# Side-chain replacements in a minibinder against precorrin-2 dehydrogenase

Target, precorrin-2 dehydrogenase from Campylobacterales: MAYFPMFVNLEQCDCLVVGGGEVALRKIEQLVKFSPRLTVIAPSVHPEISELARHYPIAIYERGYSINDLEGRFLVIGALDDLFEQERIFNYCKENHIHVNCVDSPLLCSFIFPALIVNDDLTIGINTAGRAPAVSSALRKFLTTLIPKGIGDLIDHVDSIRHSEPVGKERQEKIIRICKDFFGQ

Starting design, a 70-residue minibinder: MSDAEIVQAMKIETMDFVRNGATKEEARKLLNRVKKAYRKIKDDDGDEQTADMIALAKKLIRALEKELKK

The binder initially met the target through two helices and a loop. Helix 1 lay against the target's L83, F84, E87 and D104–L107 loop. Helix 3 faced the target's basic R26 and K27 and acidic D81 and D104, and the loop before it reached target S137. All structures and outcomes here were computed by a predictive model, not measured in an assay.

## 1. D3N, Q49M, M53I and A55V

This mutant scored above the starting design and was carried forward. In helix 3, binder Q49 had only grazed the target, whereas M49 packed against target Y3 and I112. Binder I53 gained a contact with target P106, and V55 settled against target V23. Binder position 3 made no stable contact in either form. Added hydrophobic packing probably explained the gain, although no replacement was tested alone.

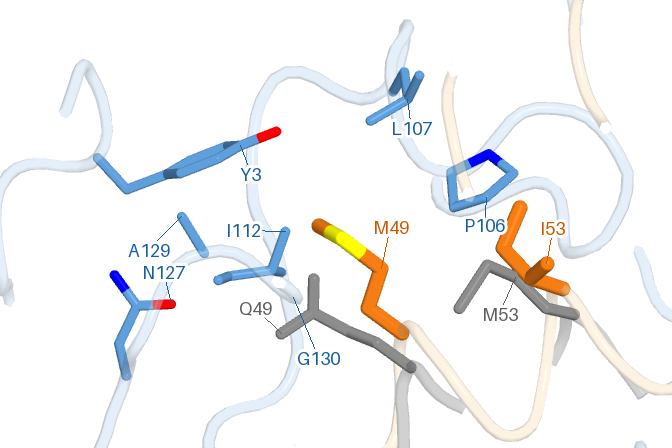
Q49M and M53I near target Y3, P106 and I112, with old side chains gray, new ones orange and target residues blue. In every panel, a dashed line is a polar contact in that particular model; the description keeps to bonds found in a majority of the models.

## 2. T50G and A51R

These helix 3 replacements brought a predicted gain over the best design so far, and both were kept. Binder G50 lost most of the threonine's contact with target P133, while R51 lay against target R26, which alanine had scarcely reached. Binder D47 also gained a hydrogen bond to target S136. The new contacts may have outweighed repulsion between the two arginines.

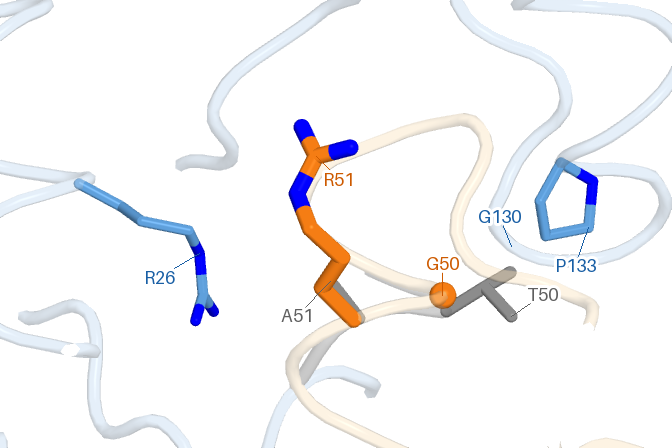
A51R and T50G with target R26, G130 and P133.

## 3. E5I, R19L, D47W and D52V

The mutant scored far below the best design so far and could not be placed confidently on the target. Hydrophobic side chains had displaced four charged ones, including binder R19, previously paired with target E87, and binder D52, paired with target R26 and K27. Losing these salt bridges was a plausible cause.

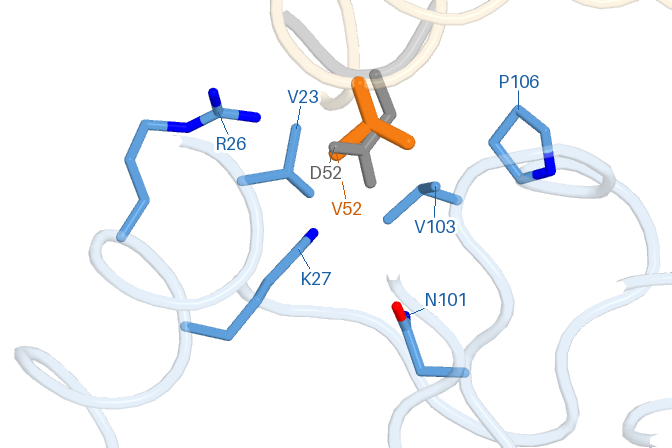
D52V, overlaid on the earlier design's pose, near target R26, K27 and V103.

## 4. K11R, K29D and K59R

This combination came out ahead in the prediction and became the best design so far. In helix 1, binder R11 kept the lysine's hydrogen bond to the target D104 backbone. It gave up one to target S105 but added another to the L83 backbone and a salt bridge with D104, as suits arginine's several hydrogen-bond donors.

Binder R59 still bonded to the target L80 backbone and touched D81, but lost the lysine's contacts with target L83 and D104. The salt bridge to D104 thus moved from helix 3 to helix 1, perhaps a better arrangement. Binder position 29, in helix 2, stayed out of the interface.

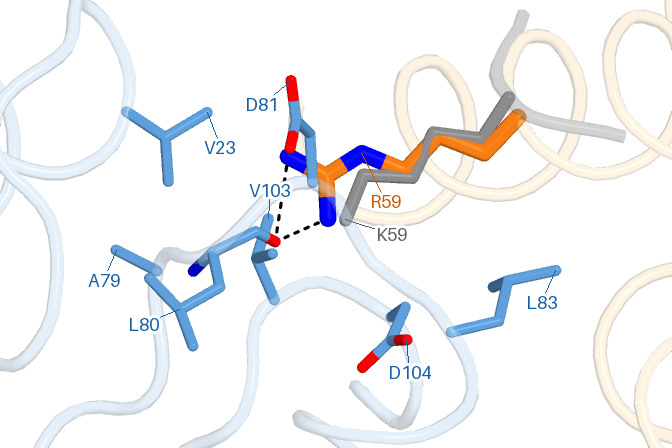
K59R with target L80, D81, L83 and D104.

## 5. A4L, D47E, M49F and R59H

A large predicted loss followed, with no reliable binding arrangement. Phenylalanine may have fitted poorly where the binder's flexible M49 had lain among target Y3, L107 and I112. Histidine may also have been too short to reach the target L80 backbone as binder R59 had.

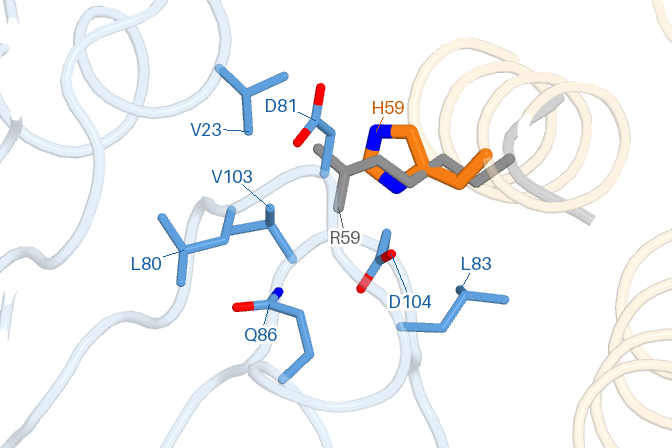
R59H near target L80, D81 and D104.

## 6. Q8S, D52Y and R59Y

Together these replacements were predicted to be very damaging, and the binder's position became uncertain. They removed binder D52's charge and the side chains at 8 and 59 that had bonded to the target backbone at L107 and L80. Any of these changes could have contributed.

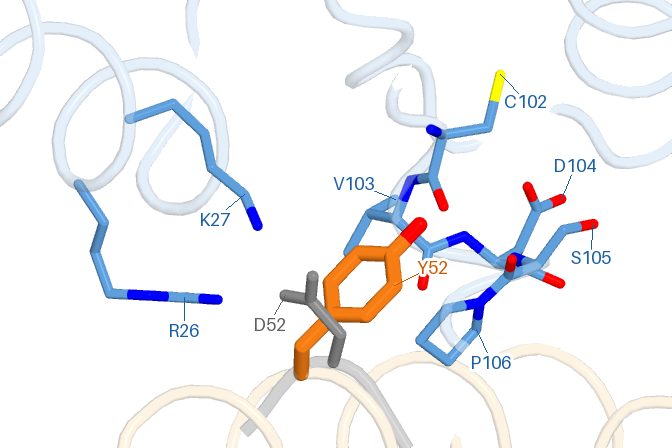
D52Y, superimposed on the earlier design's pose, with target R26, K27, V103 and P106.

## 7. G46Y and R51E

This pair came out far behind in the prediction. In the binder's loop, Y46 packed against target P133 and A134, where glycine had offered little. Binder E51 hardly touched target R26 despite its complementary charge, and binder I53 and V55 lost contact with target L107 and V103, respectively. Looser packing along helix 3 may have cost more than the loop gained.

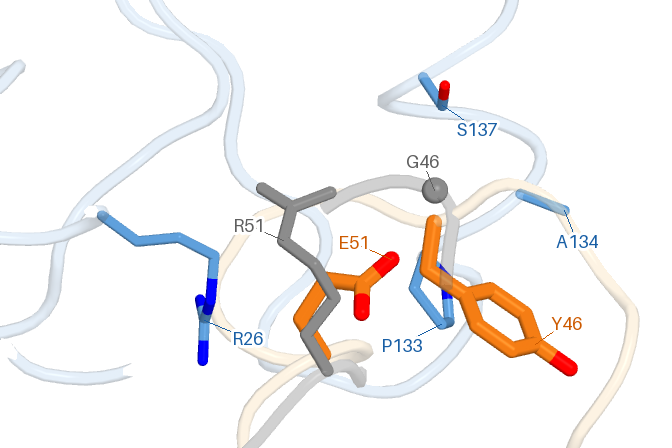
G46Y and R51E with target R26, P133 and A134.

## 8. Q8L, V18M, E48V and R51Q

The mutant scored well below the best design so far. Binder L8 still touched target L107 but could not make the glutamine's hydrogen bond. Binder V48 kept its packing but lost the glutamate's salt bridges to target R26 and K27 and its bond to Q30. Binder Q51 made no lasting contact, while M18 remained on target F84. Nonpolar contact apparently did not compensate for the missing polar bonds.

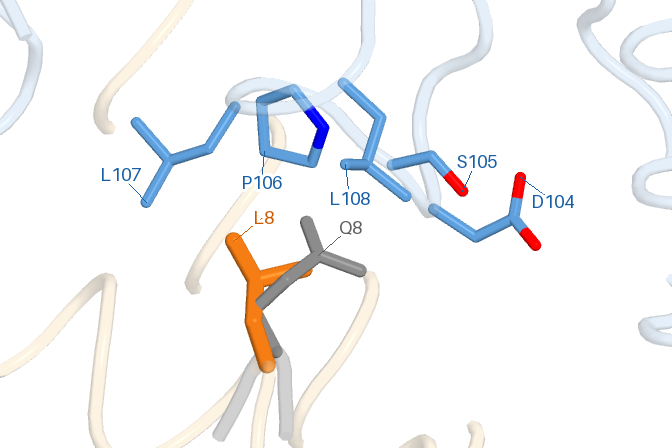
Q8L beside target S105, L107 and L108.

## 9. M15L, R51Q and D52V

The predicted loss was again large, and no dependable pose emerged. Binder R51 and D52 had both engaged target R26, and binder M15 had covered target L83 and F84. As in mutant 3, valine at 52 could not pair with the target's basic residues, a likely contributor.

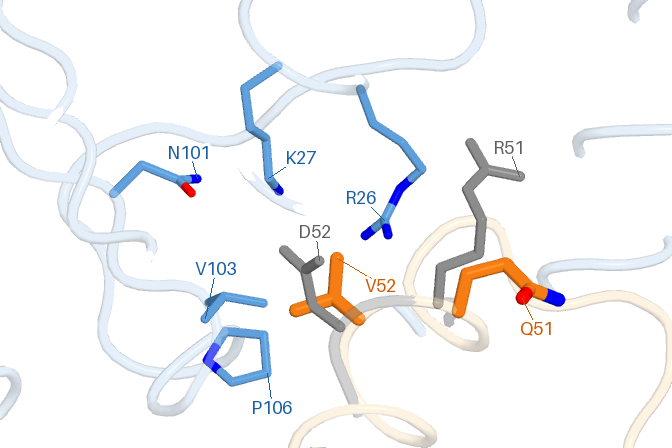
D52V and R51Q, laid onto the earlier design's pose, near target R26, K27 and V103.

## 10. M15F, V18A, V55E and L56F

This set fell far behind in the prediction. Binder F15 kept the methionine's partners and F56 reached more of the target, but A18 nearly lost target F84. Binder E55 brought a negative charge close to target D81, and binder Q8 and R11 each lost a hydrogen bond to the target backbone. Repulsion and crowding by the larger rings were both possible causes.

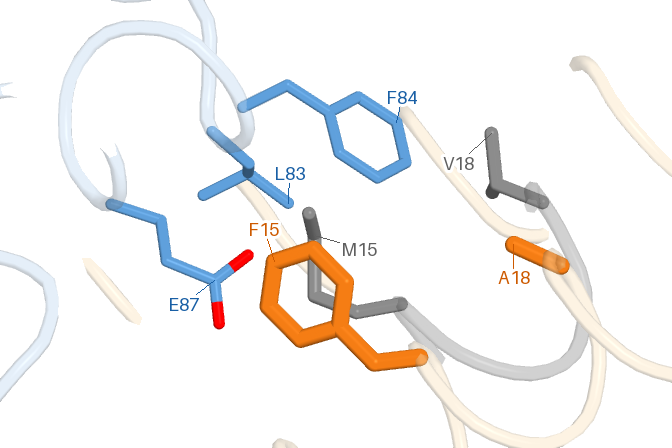
M15F and V18A with target L83, F84 and E87.

## 11. V18Y and E48H

The prediction showed a heavy loss and left the binder's placement unresolved. Histidine could not be expected to reproduce binder E48's salt bridges with target R26 and K27. Tyrosine may also have been too bulky where binder V18 had met target F84.

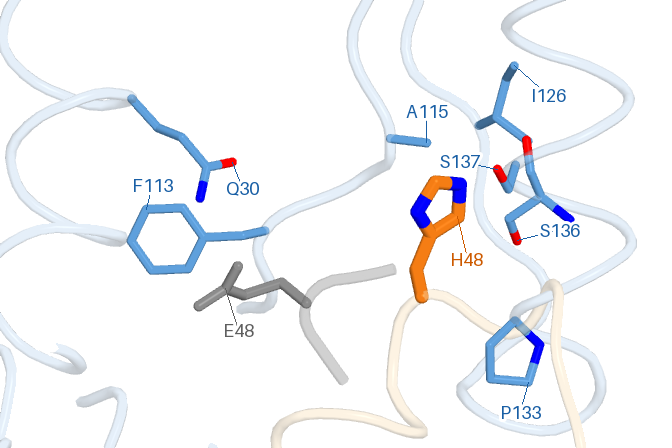
E48H, overlaid on the earlier design's pose, near target Q30, F113 and S136.

## 12. E5H, Q8F, R19N and V55Y

This mutant scored far below the best design so far. All four positions retained their packing partners, and binder Y55 added a hydrogen bond to target D81. However, binder F8 lacked the bond to the target L107 backbone, and N19 lacked the salt bridge to target E87. As in mutant 8, packing alone appeared insufficient.

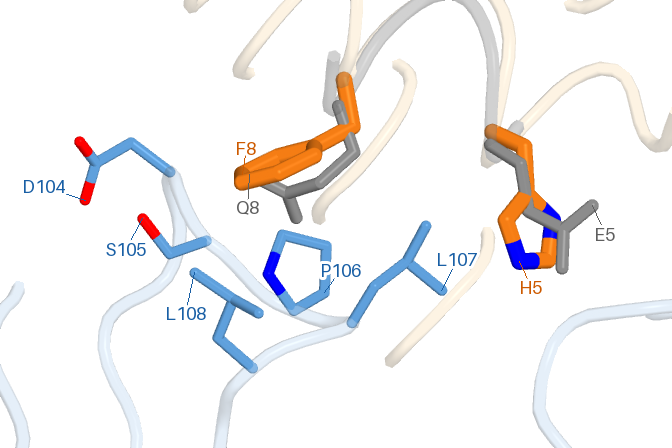
Q8F and E5H with target S105, L107 and L108.

## 13. D52F and L56F

The two phenylalanines were predicted to be strongly damaging, and no trustworthy complex was obtained. Binder D52 had paired with target R26 and K27, while binder L56 had rested on target D104. Large nonpolar rings probably suited this charged surface poorly.

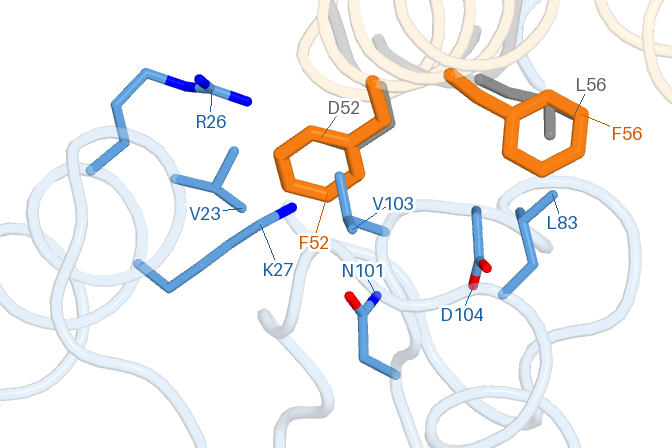
D52F and L56F, superimposed on the earlier design's pose, with target R26, K27, L83 and D104.

## 14. G46Y, D52F and I53M

These replacements produced a steep predicted loss, with the pose too uncertain to interpret. Binder I53, which had touched target P106 and L107, reverted to methionine, and the loop lost a flexible glycine. Removal of binder D52's charge was again a plausible cause, though not an isolated one.

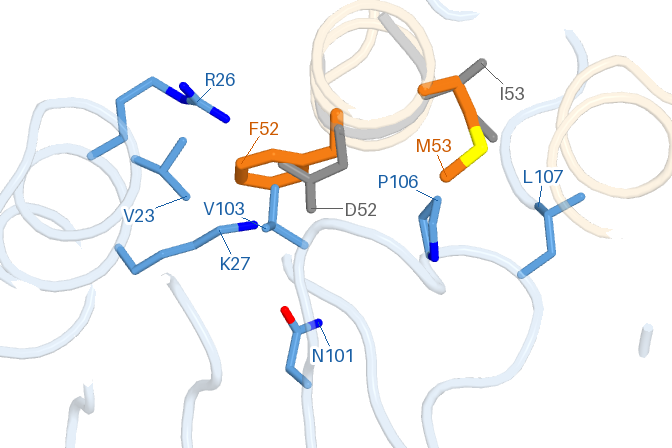
D52F and I53M, laid onto the earlier design's pose, near target R26, K27, P106 and L107.

## 15. E48S and M49N

The pair came out well behind in the prediction. Binder S48 hydrogen-bonded to target K27 but formed neither of the glutamate's salt bridges, and binder D52 lost its bridge to target R26. Binder N49 retained target I112 and G130 but not Y3, L107 or A129. The shorter side chains seemed to sacrifice both charge pairing and hydrophobic contact.

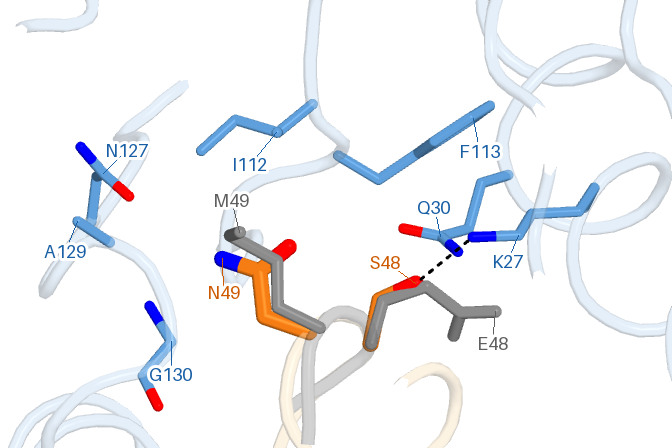
M49N and E48S with target K27, Q30, I112 and F113.

## The best design and what the predictions favored

Mutant 4 was best overall, scoring far above the start with a confidently predicted interface. It carried D3N, K11R, K29D, Q49M, T50G, A51R, M53I, A55V and K59R.

Final sequence: MSNAEIVQAMRIETMDFVRNGATKEEARDLLNRVKKAYRKIKDDDGDEMGRDIIVLAKRLIRALEKELKK

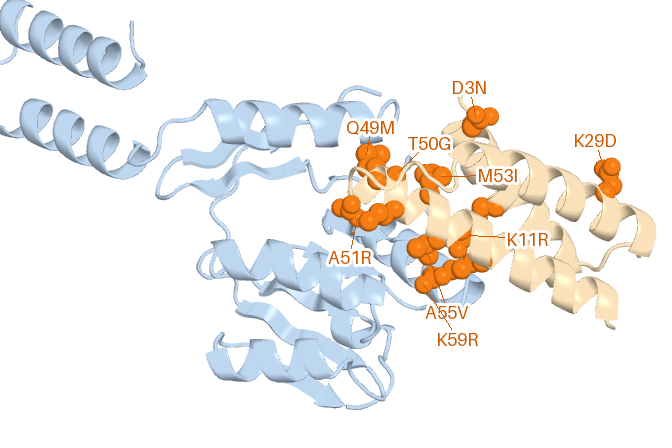
The whole final complex, with the target pale blue, the binder pale orange and side chains that differ from the start as orange spheres.

Because every mutant combined replacements, preferences at single positions remained inferences. On binder helix 3, the predictions favored acidic E48 and D52 against target R26 and K27. Around them, they favored nonaromatic hydrophobic side chains: M49 against target Y3 and I112, I53 against target P106 and L107, and V55 against target V23 and V103. Binder R51 lay along target R26 despite its charge, and R59 supplied a long hydrogen-bond donor to the target L80 backbone.

On binder helix 1, the predictions favored the donors Q8 and R11 facing the target's D104–L107 loop, nonpolar M15 and V18 over target F84, and basic R19 opposite target E87. They argued against removing the acids at binder positions 48 and 52, placing an acid near target D81, and exchanging hydrogen-bonding side chains for hydrophobic or aromatic bulk.